# Reading a nanobody interface with an ANR family regulator

The starting design is a 126-residue nanobody (VHH) that sits against a helical stretch of an ANR family transcriptional regulator, with CDR2 making most of the contact.

Target sequence: MKKLESYRDFSQHAAEMERAGAWKQAESAWEKAATVARRRENQEWAENRRLFCAHYVRYPARRPEVNHG

Starting design: EVQLVESGGGLVQAGDSLRLSCTASGRTSSIRLTAWFRQAPGKEREFVSVIFLGIGLTDYADSVRGRFSISADSAKNTVYLQMNSLKPEDTAVYYCAVILAGDGAAGLGYDDLKHWGQGTQVTVSS

In silico complex, binder last:
Amino acid sequence: MKKLESYRDFSQHAAEMERAGAWKQAESAWEKAATVARRRENQEWAENRRLFCAHYVRYPARRPEVNHG
Amino acid sequence: EVQLVESGGGLVQAGDSLRLSCTASGRTSSIRLTAWFRQAPGKEREFVSVIFLGIGLTDYADSVRGRFSISADSAKNTVYLQMNSLKPEDTAVYYCAVILAGDGAAGLGYDDLKHWGQGTQVTVSS
């Protein structure tokens, strides 16, 4: 259960959600990753990934990985 | 604090190519993505293409996939939209827009883009 306290926890979860095509959940996880990141590079990466996920939430007909599990 | 200028529009015939440019000035290091939208007379502005600059990924609307290509030259703060095999249906004013670091209204995404160029007209005659 618990955990998801570190940048690594949130970013790993976000990546899992991306692979599952769960774009809204991935976006939320990247947002949390950006919030807890201690390094600017990680904060920026997470924000970029959040925007990428948000794009597919908005334009779902283009989701390249809907069939991946 | 960021200014966007599109260029490269014009009048062409069906089947022709055009390359649009979106050149940014000001706080360009904050740009996280650049997107192209277009608006034809009497229609709502619609998504065309996007490049996510920090991660190097791109996407396209289905109506232009395979014909249009988006790319960036970061040294020139310029994003290009190469438009091949143009059709009369591509006739529109094309706008570029960006999302900056710090534009964050969390969870709002694309629908609240604040930074737009003035637009460049593309007209494709049959």

Residues are numbered sequentially along each chain, not by an antibody scheme. All structures and binding outcomes here are computed predictions, not measurements.

In CDR2, binder F52, I55 and L57 gather around the target's own F52, while binder D59 hydrogen-bonds to target H55. Binder R32 and L33 in CDR1 and I99 in CDR3 meet target L51, and framework F47 lies against target H55 and Y59. Every substitution below is in the binder, and each mutant is built on and compared with the incumbent, the best design so far.

## Around the target's H55 and L51

What does D59Y do to the CDR2 aspartate that hydrogen-bonds to target H55 and touches Y56 and R62? The modelled interaction gets much weaker, and the mutant has no reliable placement on the target. Tyrosine removes the negative charge and adds bulk, and either could upset this polar site.

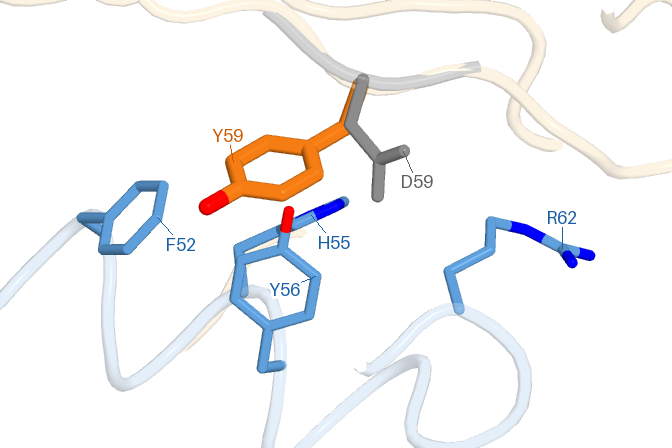
D59Y laid onto the earlier pose near target F52, H55, Y56 and R62, with the old side chain gray, the new one orange and target residues blue. Dashes in these pictures mark polar contacts in a single prediction; the discussion ignores those that don't recur across predictions.

How does V50Y fare, given that this CDR2 valine only grazes target H55? It underperforms badly in silico, with no trustworthy pose. A lightly touching residue does not necessarily have space around it, and the ring may crowd its neighbours.

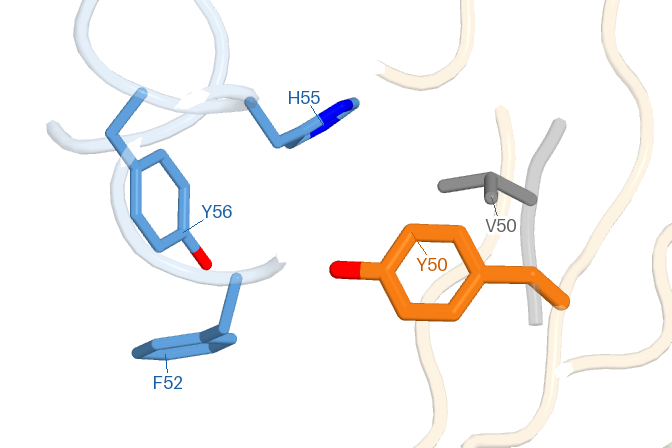
V50Y beside target F52, H55 and Y56.

In CDR1, L33 touches target L51, and in CDR2, binder F52 rests against target L51, F52 and H55. What follows from L33F+F52Y? This mutant is expected to be a far weaker binder and cannot be docked with confidence. Both side chains grow, perhaps overfilling a hydrophobic patch, though their effects cannot be separated.

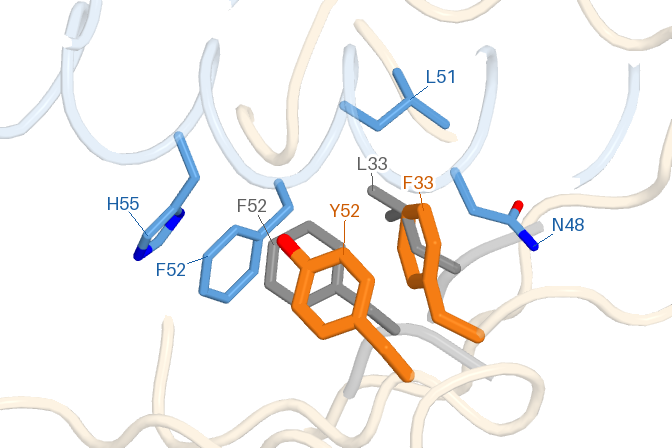
L33F+F52Y with target N48, L51, F52 and H55.

## CDR3 and the neighbouring loops

Neither D103 nor L113 in CDR3 has a steady target contact, so what comes of D103Q+L113I? The mutant outperforms the starting design in silico and becomes the incumbent, carrying both substitutions forward. Q103 makes a backbone hydrogen bond with target R50, while I113 stays out of contact. The loop may settle more favorably, but neither substitution is tested alone.

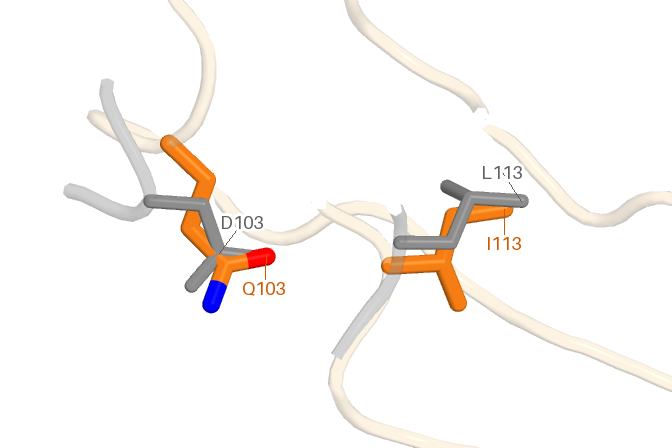
D103Q+L113I, with no target residue close enough to be drawn.

What happens when L33I+F52I changes the binder pair at target L51, where the phenylalanine also meets target F52 and H55? The modelled interaction weakens sharply, leaving no dependable pose. Isoleucine is hydrophobic but branches close to the backbone and has no flat ring. With the earlier mutant at these positions, this suggests that shape matters here as well as hydrophobicity.

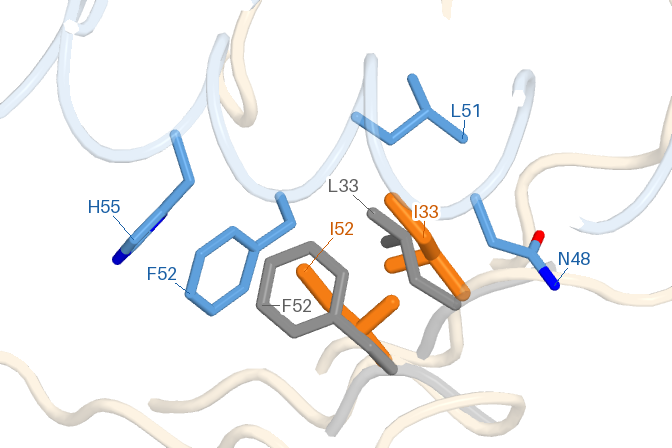
L33I+F52I among target N48, L51, F52 and H55.

G54 in CDR2 brushes target W45 and N48, and G104 in CDR3 has a backbone hydrogen bond with target R50. Where does G54R+G104Y lead? Predicted binding is essentially unchanged, so the incumbent stays. R54 leans on target N48, Y104 merely skims R50, and binder R32 gains contact with target E47 and a hydrogen bond to N48. However, binder R32 and L33 leave target L51, and binder Y110 loses its hydrogen bond to H55. Gains and losses may cancel.

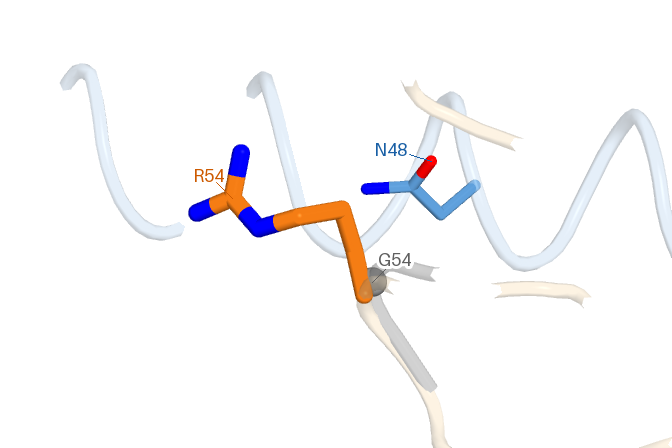
G54R next to target N48.

In CDR3, G107 grazes target A54, while Y110 hydrogen-bonds to target H55 and lies against R58 and Y59. What is the effect of G107K+Y110L? The mutant is expected to be a weaker binder. Neither new residue holds a steady contact. Losing the tyrosine's ring and hydroxyl is a plausible cause, although lysine near an arginine-rich surface could contribute.

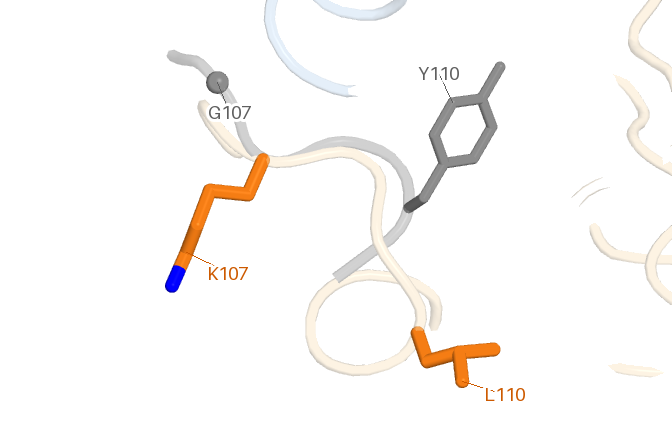
G107K+Y110L, with the old binder laid onto the new pose and no target residue near enough to draw.

## CDR2 along the target's helix

G56 has no steady target contact, whereas D59 now forms a salt bridge with target R62 alongside its H55 hydrogen bond and Y56 contact. How does G56M+D59L compare? It underperforms heavily in silico, and its position on the target is uncertain. Leucine can supply neither polar bond, and replacing glycine might also strain the loop.

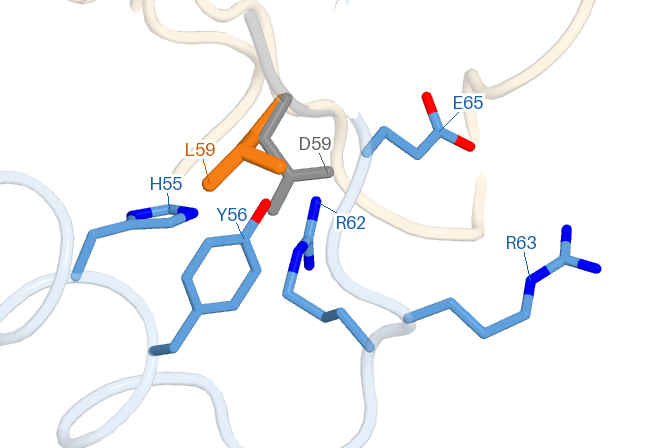
D59L laid onto the earlier pose, near target H55, Y56, R62, R63 and E65.

What about L57S+G107E, which replaces a CDR2 leucine resting on target F52 and the CDR3 glycine near target A54? The modelled interaction gets stronger, and this mutant is the new incumbent. S57 still touches target F52, and E107 has no steady partner. Binder V50 closes on target H55, while binder L33 and F52 lose contact with L51. These contacts do not readily explain the gain, which belongs to the pair.

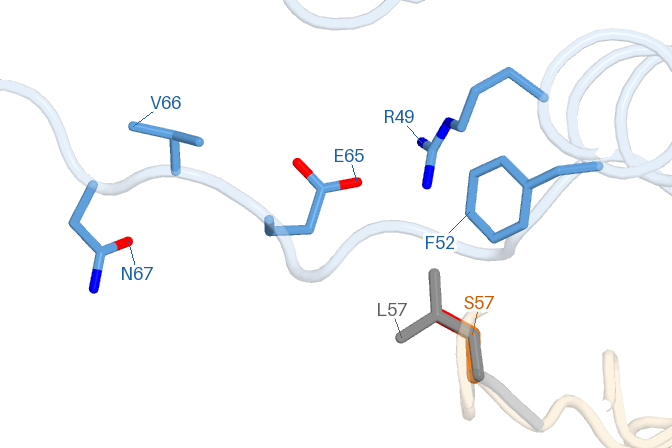
L57S with target R49, F52, E65, V66 and N67.

With G54 still only brushing target W45 and N48, what does G54I bring? The mutant is expected to be a stronger binder and takes over as incumbent. I54 nestles against both residues and makes a backbone hydrogen bond with N48, as binder R32 and I55 now do too. Binder F52 regains target L51, although binder R32 slips off L51 and V50 eases away from H55. This lone substitution suggests that a branched hydrophobic side chain fills space beside the tryptophan and helps seat the loop.

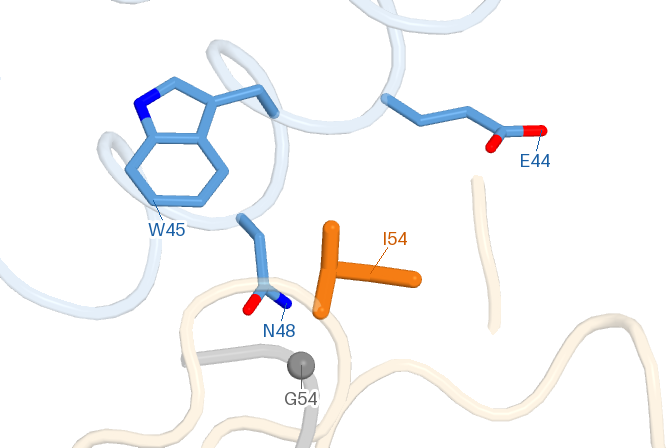
G54I alongside target E44, W45 and N48.

In this incumbent, D59 lies against target H55 and Y56 and hydrogen-bonds to both. What does D59E do? The modelled interaction gets weaker. E59 touches Y56 but makes neither hydrogen bond. Binder F47 shifts from target Y59 to R62, while binder D62 loses its salt bridge with target R62 and binder R65 moves away from that like charge. Since the negative charge is kept, the extra methylene probably misplaces the carboxylate.

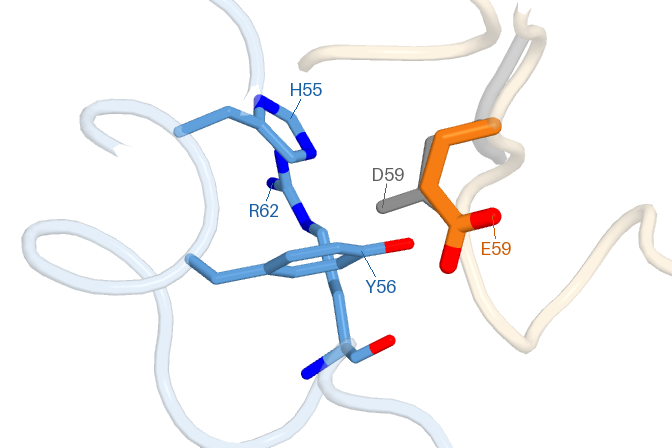
D59E near target H55, Y56 and R62.

V50 and L53 in CDR2 make only glancing contact with target H55 and N48, respectively. How does V50Q+L53N turn out? It is expected to be a much weaker binder. Q50 hydrogen-bonds to H55, but N53 has no steady contact and the pose shifts. Binder R32 loses its salt bridges with target E44 and E47 and its backbone hydrogen bond with N48. The original hydrophobic residues may support the loop's shape, which a new hydrogen bond would not replace.

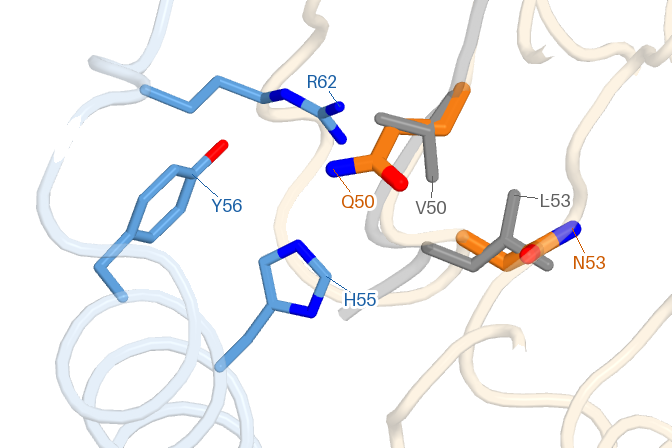
V50Q+L53N by target H55, Y56 and R62, with the old binder laid onto the new pose.

I55 lies against target W45, N48, R49 and F52 and has a backbone hydrogen bond with N48, while S57 touches target F52. What results from I55D+S57R? In silico, the mutant underperforms by a wide margin. D55 forms a salt bridge with target R49, but R57, still touching target F52, brings a positive charge near that same arginine. Binder L108 gains a backbone hydrogen bond with target R50, yet binder R32 and I54 lose theirs with N48, and R32 loses its salt bridge with target E47. Lost hydrophobic contact and added repulsion probably outweigh the new bonds.

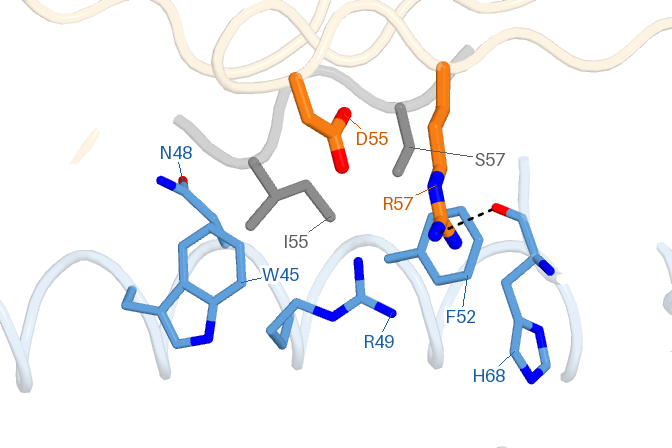
I55D+S57R with target W45, N48, R49, F52 and H68.

## CDR3 positions and the CDR2 contacts

A105 in CDR3 has no steady target contact. What does A105G change? The mutant performs about level with the incumbent in silico and is not kept. G105 just reaches target R50, while binder D62 and R65 lose their respective attraction and repulsion with target R62. The alanine's methyl group appears to matter little.

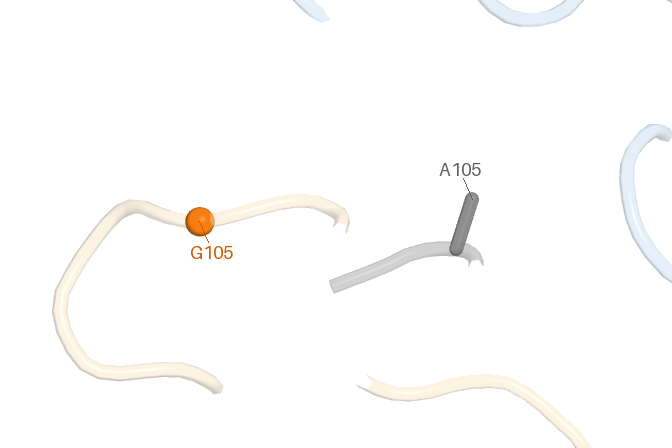
A105G, with the old binder laid onto the new pose and no target residue within drawing range.

What if I55A+A105P alters that same alanine together with the isoleucine spanning target W45, N48, R49 and F52? The modelled interaction becomes far weaker, and no convincing pose emerges. Alanine would leave much of that surface uncovered, though proline could also distort CDR3.

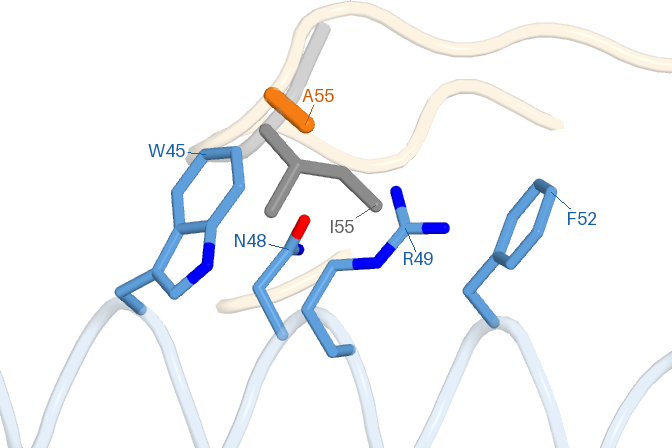
I55A facing target W45, N48, R49 and F52.

D59 hydrogen-bonds to target H55 and Y56, and A101 in CDR3 lightly touches target E47. How does D59L+A101R perform? It is expected to be a far weaker binder, with no reliable placement. Arginine might suit a nearby glutamate, but no such pairing is established. Leucine's inability to hydrogen-bond through its side chain is the likelier problem, given the other mutants at position 59.

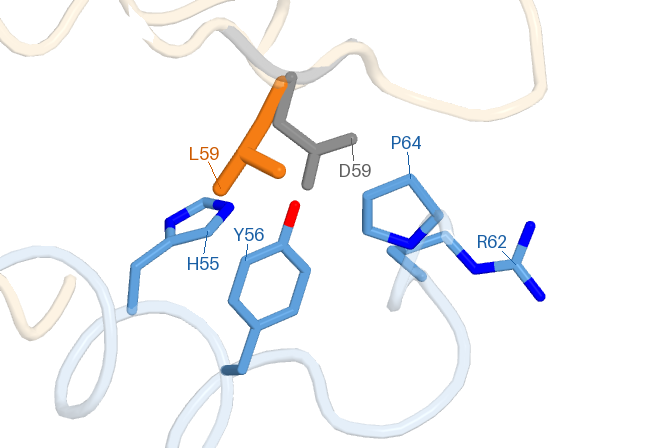
D59L laid onto the earlier pose, beside target H55, Y56, R62 and P64.

I54 and I55 both cover target W45 and form backbone hydrogen bonds with N48, and I55 also reaches target R49 and F52. What does I54P+I55G do? The mutant underperforms severely in silico and has no settled pose. Both side chains shrink, proline lacks a backbone NH, and glycine adds flexibility, so packing and loop geometry may suffer together.

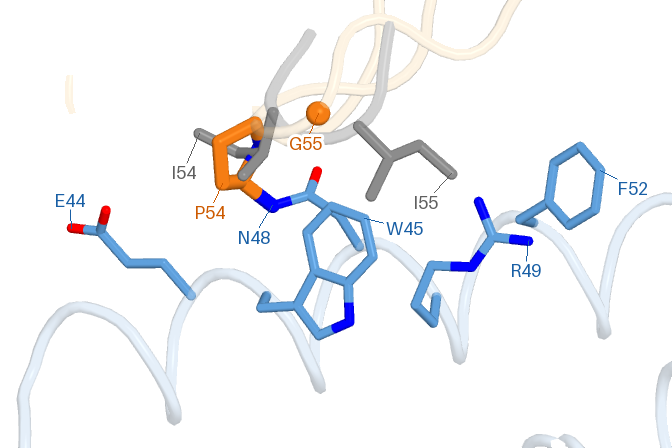
I54P+I55G against target E44, W45, N48, R49 and F52.

## What the target wants

The best design overall is the G54I mutant, carrying G54I+L57S+D103Q+G107E+L113I relative to the start. It is expected to be a much stronger binder than the starting design, and its interface is predicted with confidence.

Final design: EVQLVESGGGLVQAGDSLRLSCTASGRTSSIRLTAWFRQAPGKEREFVSVIFLIIGSTDYADSVRGRFSISADSAKNTVYLQMNSLKPEDTAVYYCAVILAGQGAAELGYDDIKHWGQGTQVTVSS

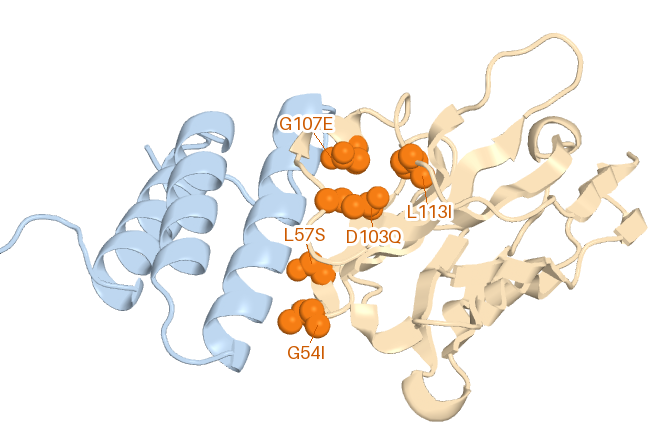
The whole final complex, with the target pale blue, the binder pale orange and side chains that differ from the start as orange spheres.

The predictions favor hydrophobic side chains along the target's helix: isoleucines at binder positions 54 and 55 over target W45 and N48, with backbone hydrogen bonds to N48, and phenylalanine at binder 52 against target L51, F52 and H55. Serine suffices at binder 57.

At target H55 and Y56, they favor a short aspartate at binder 59, which even glutamate does not match. Binder Y110 adds a hydrogen bond to H55 and joins binder F47 against target Y59. Salt bridges flank the site, from binder R32 to target E44 and E47 and from binder D62 to target R62.

The predictions argue against replacing binder D59 or putting a bulky ring at binder 50. On the evidence of paired substitutions, they also disfavor reshaping binder L33 and F52, shrinking or charging I55, removing Y110, and placing a positive charge near target R49. A new hydrogen bond or salt bridge is not expected to help if it costs the surrounding fit.